Designing a minibinder against a flavodoxin-like domain

The target was a flavodoxin-like domain-containing protein from Spirochaetota.

Target sequence, possibly one domain of the protein: MRAAVVFFEGKNRAKTLEVAKGLAQGIESKGHQVDIIDGDRDVNSKLTMYQYIAVGASALTTFGGKIPEHVPKFLSNSGIIAGKRSFAFAVKGGLRIGKTLSTIMKAMEHEGMFLKYSEVLSSAVEAEAIGKRLHIE

Starting binder sequence: HSMTNQERYEYIEEELYAFLRARGYGDVPEEELKAFLRTILTEDEVKELLEIAKSNGGSFSSATIMYAYHQLKKDKVDV

Predicted structure:
Amino acid sequence: MRAAVVFFEGKNRAKTLEVAKGLAQGIESKGHQVDIIDGDRDVNSKLTMYQYIAVGASALTTFGGKIPEHVPKFLSNSGIIAGKRSFAFAVKGGLRIGKTLSTIMKAMEHEGMFLKYSEVLSSAVEAEAIGKRLHIE
Amino acid sequence: HSMTNQERYEYIEEELYAFLRARGYGDVPEEELKAFLRTILTEDEVKELLEIAKSNGGSFSSATIMYAYHQLKKDKVDV
């Protein structure tokens, strides 16, 4: 199976990327191919070819504004994603982590994505463990 | 024949998404949510889901409900 891990940089791109890498490693350990996509940089990426899509960000703030808009904007321009099995994650490390996760999930629901799981992740090690448990097939 | 845990949770997920979709993914009043959940979950599962949802938000948004559902199911089937 091919999976995508789409991350949005938030305040701490380095930590968000390390969590995304950990998640990808866990999924790859189960025999799947995984592409990591920076949703703030690879803005024209298409997700149509992936069977499973993970979407995540580190702490968003209501005062920042842009990160909530970047998620739905990227997803709406990413090709055919309705009905695809998906996972929403938020990287712990800032305020309002529940709101960050909720914003991601709402954007995915708006596109008709099928959220099979959602989680708050604290580290690449935790993300790898979760990636091994995801039912991608 | 009896339904496996995997089959049961697939049915629950379909029903839960249909319920939320019918409401436009808006906030759900607690009593309406309880009444619906009792049609697809055991009393213990309803209690657990509502406890998780209350601990993670002030209202029952679709996102809060689905997060709580995901936590409920993660120890019972593949995620």
């Amino acid at each position: 199976m091919r999976a995508a891990v789409v991350f949005f940089e938030g305040k701490n791109r380095a930590k968000t990327l390390e969590v995304a890498k950990g998640l990808a490693q866990g999924i790859e350990s189960k025999g799947h191919q995984v592409d990591i996509i920076d949703g703030d940089r690879d803005v024209n990426s298409k997700l149509t070819m992936y069977q499973y899509i993970a979407v995540g960000a580190s702490a968003l703030t209501t005062f920042g504004g842009k990160i909530p808009e970047h998620v739905p904007k990227f997803l709406s321009n990413s090709g055919i994603i309705a009905g695809k099995r998906s996972f929403a994650f938020a990287v712990k490390g800032g305020l309002r982590i529940g709101k960050t996760l909720s914003t991601i999930m709402k954007a995915m629901e708006h596109e008709g994505m099928f959220l099979k799981y959602s989680e708050v992740l604290s580290s690449a090690v935790e993300a790898e463990a979760i990636g091994k448990r995801l039912h991608i097939e | 024949h009896s339904m496996t845990n995997q089959e049961r949770y697939e049915y629950i997920e379909e029903e839960l998404y249909a319920f939320l979709r019918a409401r436009g993914y808006g906030d759900v009043p607690e009593e309406e949510l309880k009444a619906f959940l009792r049609t697809i979950l055991t009393e213990d599962e309803v209690k657990e889901l509502l406890e998780i949802a209350k601990s993670n938000g002030g209202s029952f948004s679709s996102a809060t409900i689905m997060y709580a559902y995901h936590q409920l199911k993660k120890d019972k089937v593949d995620v």

Every structure and binding outcome described here came from computation rather than experiment.

1. The starting design served as the first template. D78E/V79T changed its C-terminal loop, where D78 rested against the target's H135, and V79 against Y117, R133 and L134. Relative to the template, the pair made the predicted interaction much weaker. No reliable bound structure emerged, and neither mutation could be blamed alone, though threonine's hydroxyl may have suited the partly nonpolar patch poorly.

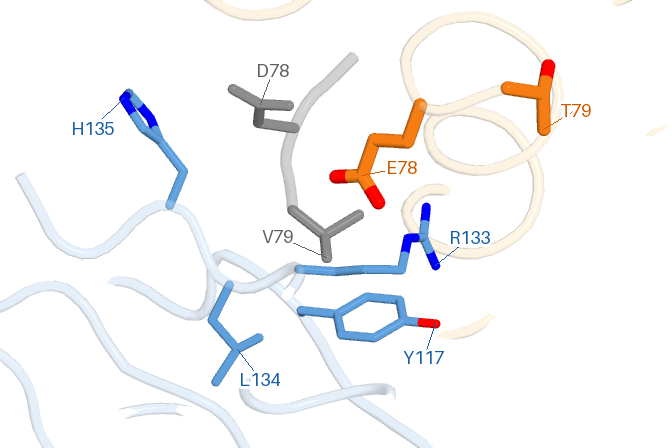
D78E/V79T laid onto the template's pose near target Y117, R133, L134 and H135, with old side chains gray, new ones orange and target residues blue. Here and below, any dashes link polar atoms that lie close in one sampled model; the text goes by what most predictions agree on, which may be fewer bonds.

2. S62Q/K73R/K74L altered binder helix 4. S62 hydrogen-bonded to the target's E109 and K73 to its K116 backbone, while K74 lay against Y117, formed a salt bridge with E119 and made a backbone hydrogen bond to R133. Predicted binding was severely impaired. The binder could not be placed with confidence; one plausible cost was that leucine cannot pair with an acid such as E119.

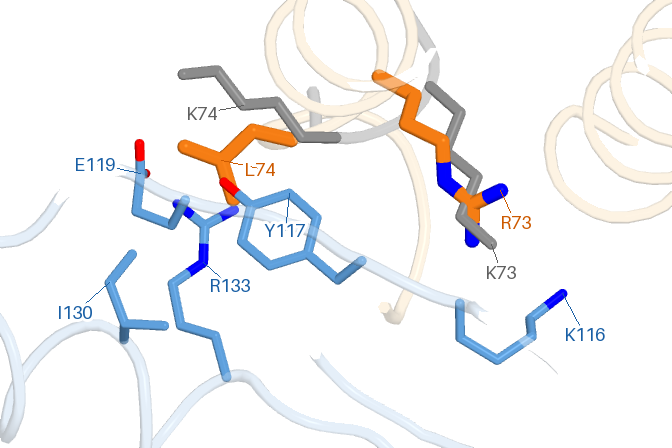
K73R and K74L with target K116, Y117, E119, I130 and R133.

3. Y67S/K73D also fell in helix 4, replacing the ring that covered target L101, M105 and S118, along with the lysine beside K116. Calculations indicated that this strongly disfavored complex formation. There was no dependable pose to inspect. Serine was probably too small to cover the hydrophobic patch, although K73D may have contributed.

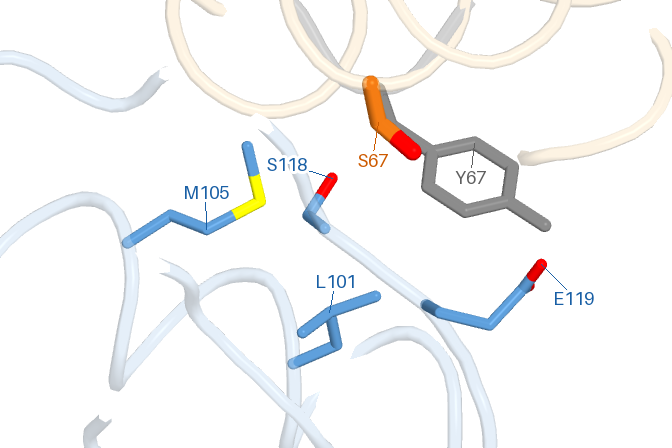
Y67S laid onto the template's pose near target L101, M105, S118 and E119.

4. E13K reversed the charge of a helix 1 residue that formed a salt bridge with target K116. Carrying it, the binder was predicted to bind far worse than the template. Its placement was uncertain, but an attraction had likely become a repulsion between lysines.

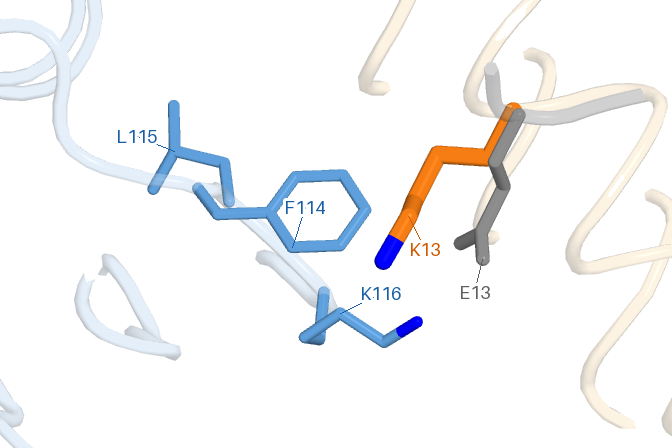
E13K overlaid on the template's pose beside target F114, L115 and K116.

5. H70I replaced a helix 4 histidine that lay along target residues L115 through S118, hydrogen-bonding to the L115 backbone and to both backbone and side chain of S118. After this mutation, the binder was expected to bind much more loosely. No convincing complex was found, perhaps because isoleucine's side chain cannot form hydrogen bonds.

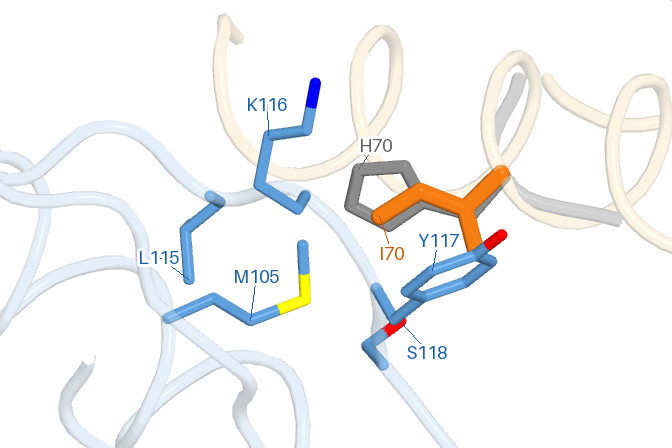
H70I with target M105 and L115 through S118.

6. H70A trimmed the same histidine to a methyl group, removing the ring from that stretch of the target. The variant was computed to be a far worse binder than the template, with no settled pose. Since alanine is unlikely to clash, the result suggested that histidine's own contacts mattered.

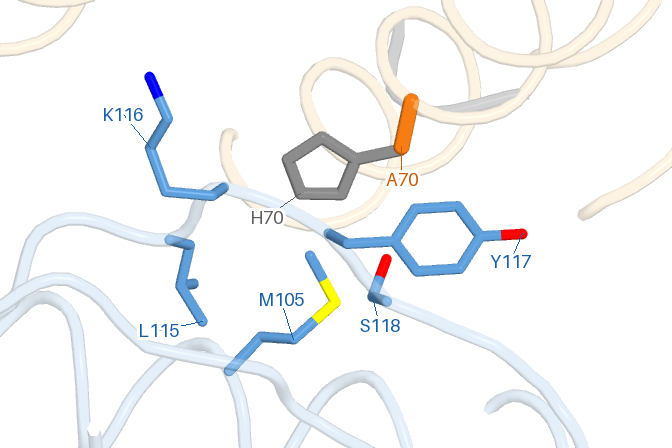
H70A laid onto the template's pose near target M105 and L115 through S118.

7. Y25F/D78N removed a hydroxyl from binder loop residue Y25, which touched target E109, and the charge from D78, next to target H135. These conservative changes made the modelled interaction much weaker than the template's. Without a trustworthy structure, the contacts could not say which was responsible.

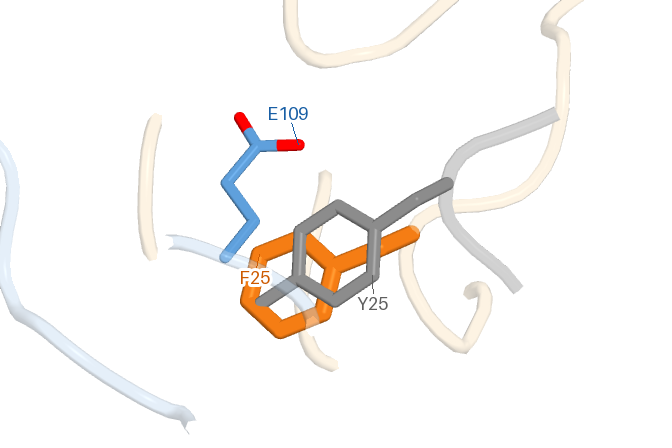
Y25F with target E109.

8. D78L alone put a hydrophobic side chain in place of the aspartate touching target H135. Computed binding was greatly impaired, and the binding mode was unresolved. The position appeared to prefer aspartate's charge or shape over leucine's.

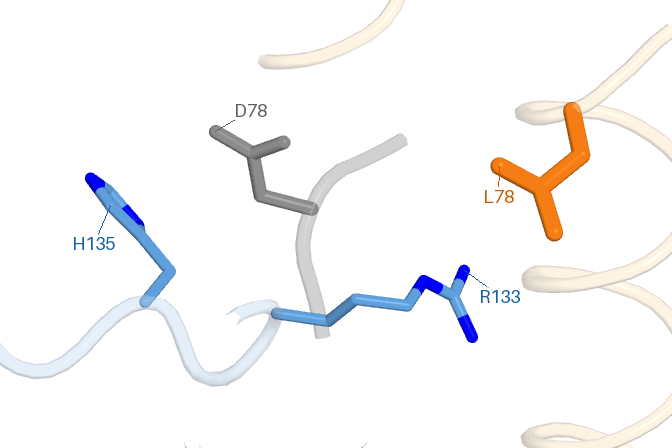
D78L overlaid on the template's pose beside target R133 and H135.

9. Y17I/Q71K changed a helix 1 tyrosine that leaned on target F114 and a helix 4 glutamine that hydrogen-bonded to the target's S118 backbone. In the calculations, the pair heavily disfavored complex formation and left no reliable pose. Losing the aromatic contact, the hydrogen bond or both could have been the cause.

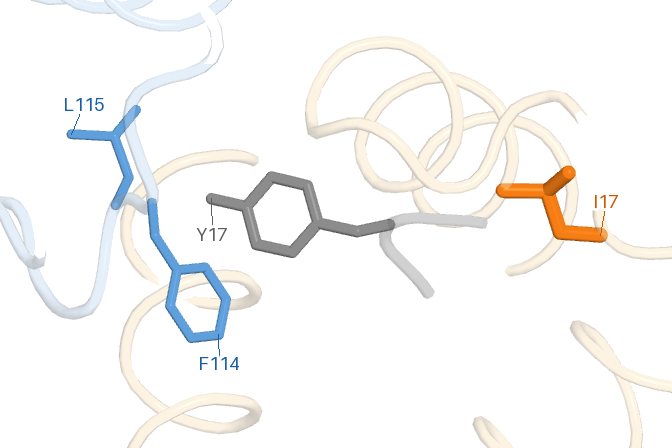
Y17I laid onto the template's pose near target F114 and L115.

10. H70Q gave the position facing target L115 through S118 a flexible amide. With it, the binder was predicted to bind far worse than the template and could not be firmly positioned. Alongside isoleucine and alanine, this suggested that the site needed histidine's particular combination of a flat ring and hydrogen-bonding geometry.

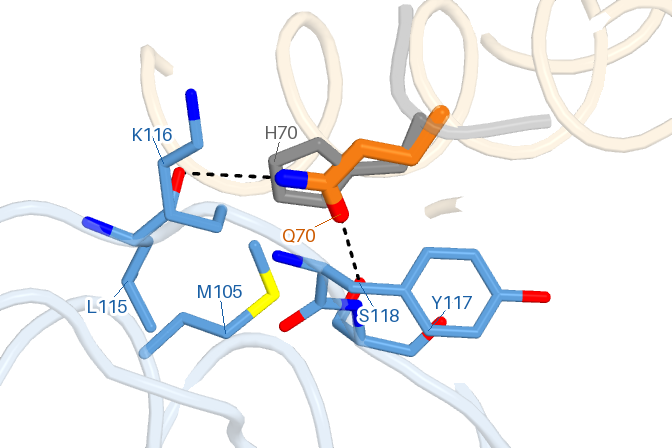
H70Q with target M105 and L115 through S118.

11. E14R/N56F/V79F changed E14 in helix 1 and N56 in helix 3, neither in steady contact with the target, plus the valine on target Y117, R133 and L134. The binder was then predicted to bind tighter, and it became the template. F56 reached target G98 and L101. F79 kept valine's partners, added I130 and formed backbone-to-backbone hydrogen bonds with R133 and H135. R14 had no steady partner, while binder D78 gained contact with R133 and Y25 eased away from E109. The phenylalanines probably helped by burying more surface, though no mutation was tested alone.

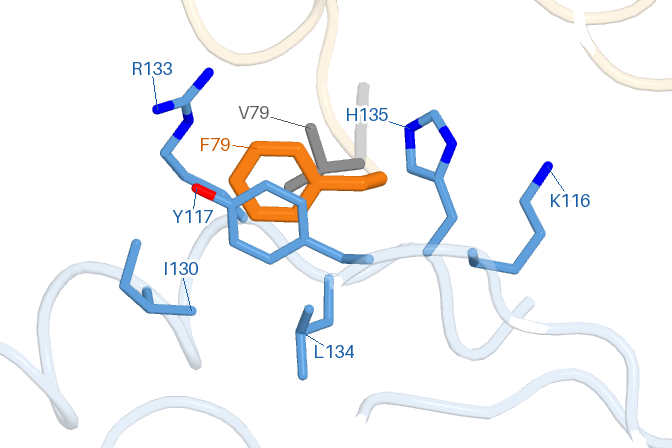
V79F with target K116, Y117, I130, R133, L134 and H135.

12. F79N swapped the new terminal ring, seated against target Y117, I130, R133 and L134, for a small polar group. The modelled variant was a far worse binder than the template. It lacked a credible pose, consistent with this patch needing a hydrophobic partner.

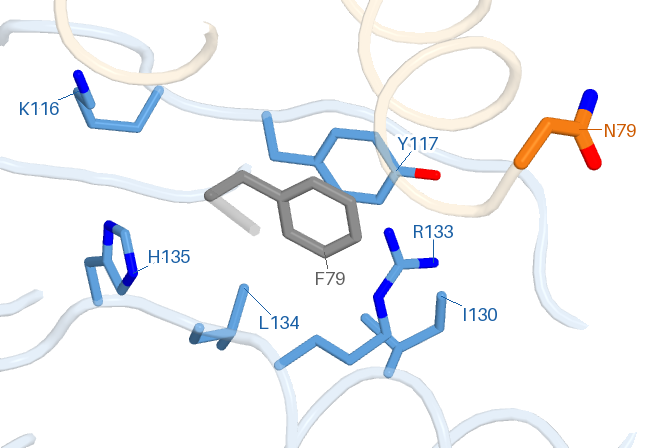
F79N laid onto the template's pose near target Y117, I130, R133 and L134.

13. Y25L replaced the loop tyrosine, which by now only grazed target E109. It made the predicted interaction stronger and was carried forward. L25 settled against E109, binder Y17 touched and hydrogen-bonded to that glutamate, and binder R21 bonded to its backbone. Y17 gave up a bond to the target's L115 backbone. The smaller leucine may have let its neighbors close in around E109.

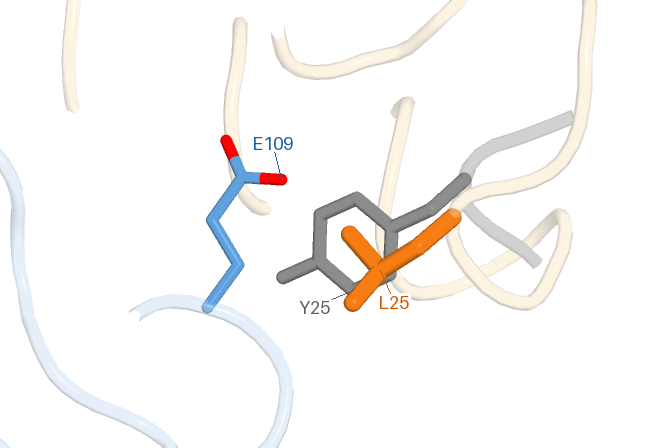
Y25L with target E109.

14. R14N/F56L/K74E changed R14, which now touched target F114; F56, on G98 and L101; and K74, which contacted Y117 and R133 and paired with E119. Predicted binding was sharply impaired, with no well-defined complex. Placing a glutamate opposite target E119 was a likely penalty, but it could not be separated from the other changes.

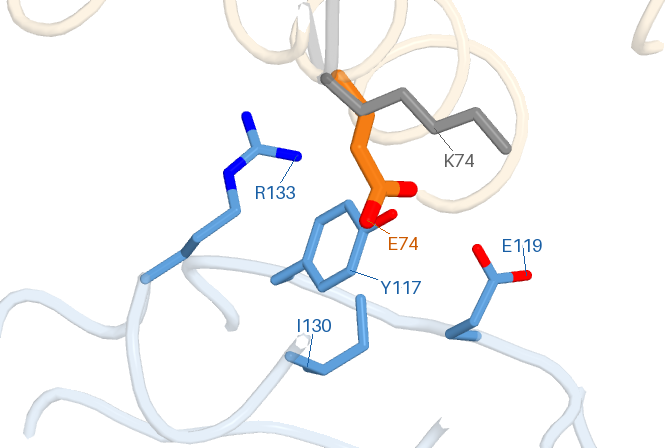
K74E overlaid on the template's pose near target Y117, E119, I130 and R133.

15. S61D added a negative charge to a binder loop residue that just brushed target K106. Calculations indicated that it was roughly neutral toward complex formation, so the template stayed. D61 formed a salt bridge with K106, binder F56 reached S102, and F79 gained a backbone hydrogen bond to target Y52. The extra contacts brought no clear benefit, possibly because water competes well for surface charges.

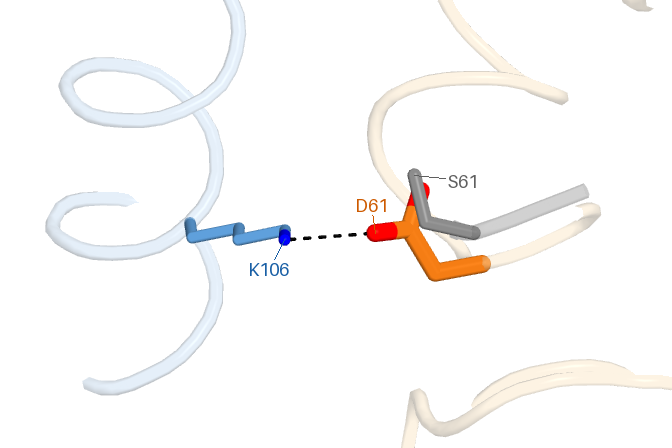
S61D with target K106.

16. S2N changed a residue in the binder's N-terminal loop with no lasting target contact. Carrying it, the binder was expected to bind much like the template, and the mutation was not kept. Asparagine found no partner either, presumably being too far from the interface.

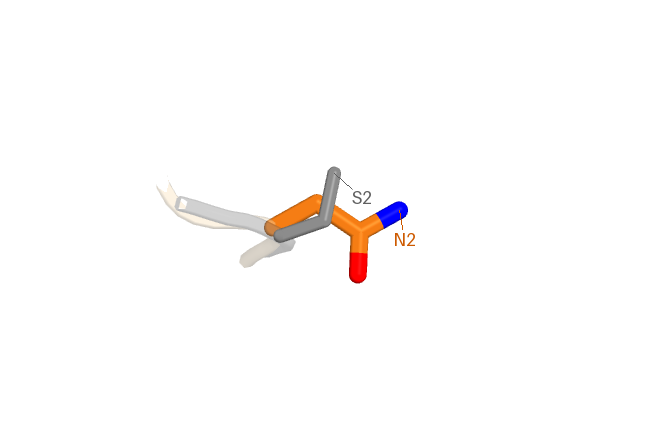
S2N, with no target residue close enough to draw.

17. N5E/E13N altered helix 1, where N5 had no steady target contact and E13 touched target F114 and formed a salt bridge with K116. Afterward the binder was predicted to bind tighter, and this variant became the template. E5 stayed off the interface, while N13 kept F114 and hydrogen-bonded to the target's L115 backbone. Binder Y9, Q71 and F79 gained hydrogen bonds to target K116, E119 and Y52, respectively, as Q6, H70 and K73 lost theirs to H135, L115 and K116. The salt bridge from position 13 thus seemed dispensable here, and E13K may have suffered mainly from repulsion. Credit could not be divided between N5E and E13N.

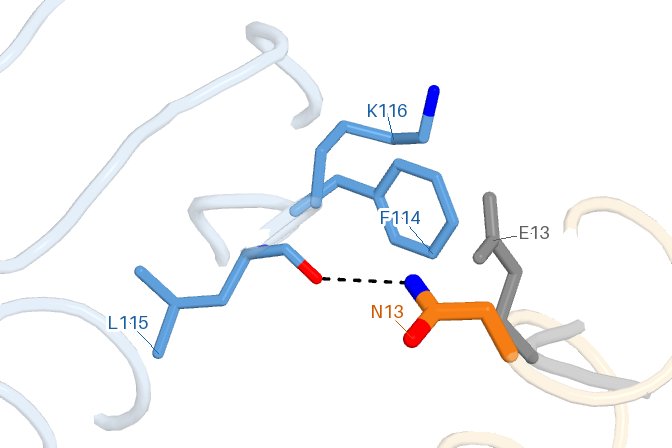
E13N with target F114, L115 and K116.

18. Q71K/D75R/D78T changed helix 4 and the loop after it. Q71 hydrogen-bonded to target S118 and E119, D75 skimmed R133, and D78 touched H135 and now formed a salt bridge with R133. The variant was computed to be a far worse binder than the template. K71 paired with E119 but lost the S118 backbone bond, R75 hardly reached R133, and T78 kept only packing against R133. Binder Q6, N13 and H70 also lost contacts. Removing acids and adding a positive charge near the target's arginine may have outweighed the new salt bridge.

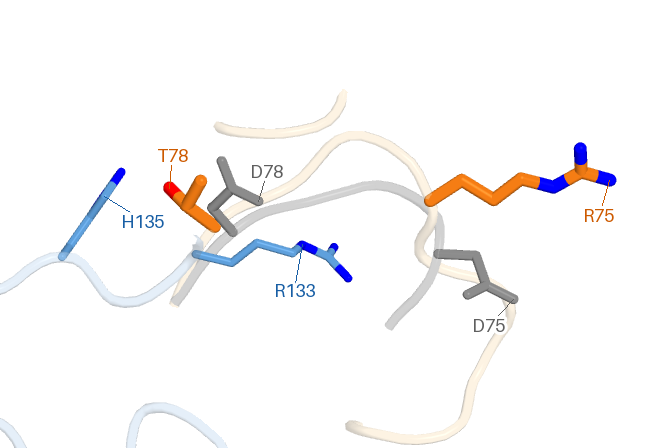
D75R and D78T with target R133 and H135.

19. K34V/F56N/F79V changed a helix 2 lysine with no steady target contact and restored the starting residues at 56 and 79. F56 had covered target G98 and L101, and F79 had covered Y117, R133 and L134. Relative to the template, the predicted interaction was much weaker. V34 and N56 had no steady partners, and V79 kept only Y117 and a backbone bond with R133. Binder Y17 lost F114, R21 lost its E109 bond and D78 lost its salt bridge, although Y17 and H70 gained hydrogen bonds to the target backbone. The result supported a role for the phenylalanines without isolating either.

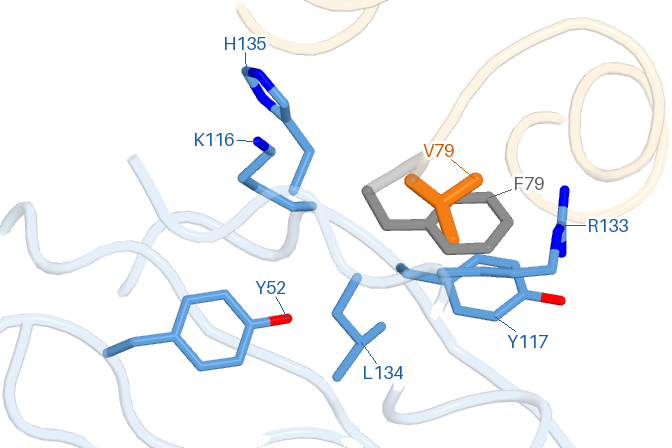
F79V with target Y52, K116, Y117, R133, L134 and H135.

The best design was variant 17, which carried N5E/E13N/E14R/Y25L/N56F/V79F relative to the start. It was predicted to bind far better than the starting design, with a confidently modelled interface.

Final binder sequence: HSMTEQERYEYINRELYAFLRARGLGDVPEEELKAFLRTILTEDEVKELLEIAKSFGGSFSSATIMYAYHQLKKDKVDF

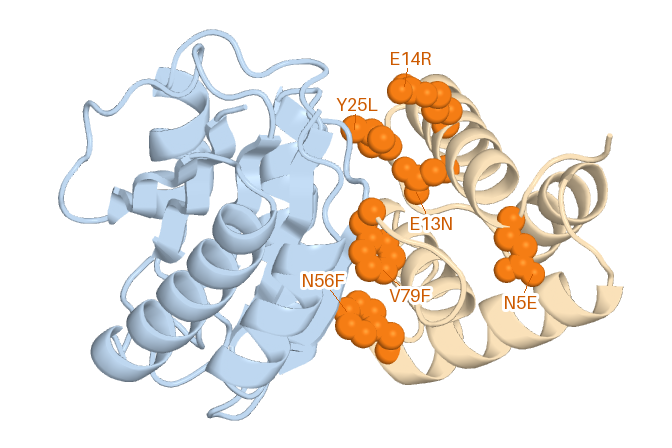
The final complex, with the target pale blue, the binder pale orange and side chains that differ from the start as orange spheres.

The predictions favored a binder that laid helix 4 against the target's L101–E109 helical face and its L115–E119 segment. The clearest requirement was histidine at binder position 70, where hydrophobic, small and amide replacements all cost heavily. Around it, the best design kept aromatic Y67 on target L101 and M105, hydrogen-bonding S62 and Q71, and lysine at 74, although these were only tested in combinations.

At the edges, the predictions favored hydrophobic side chains: phenylalanine at binder position 79 against target Y117 and L134, leucine at 25 alongside the Y17 and R21 contacts to target E109, and probably phenylalanine at 56 over G98 and L101. They also favored aspartate at 78, near target R133 and H135, and accepted neutral asparagine at 13. They argued against lysine at 13 facing target K116, leucine at 78 and a small polar residue at 79. Less certainly, they also argued against an acid at 74 and against shrinking the binder's aromatic residues at 17, 56 and 67.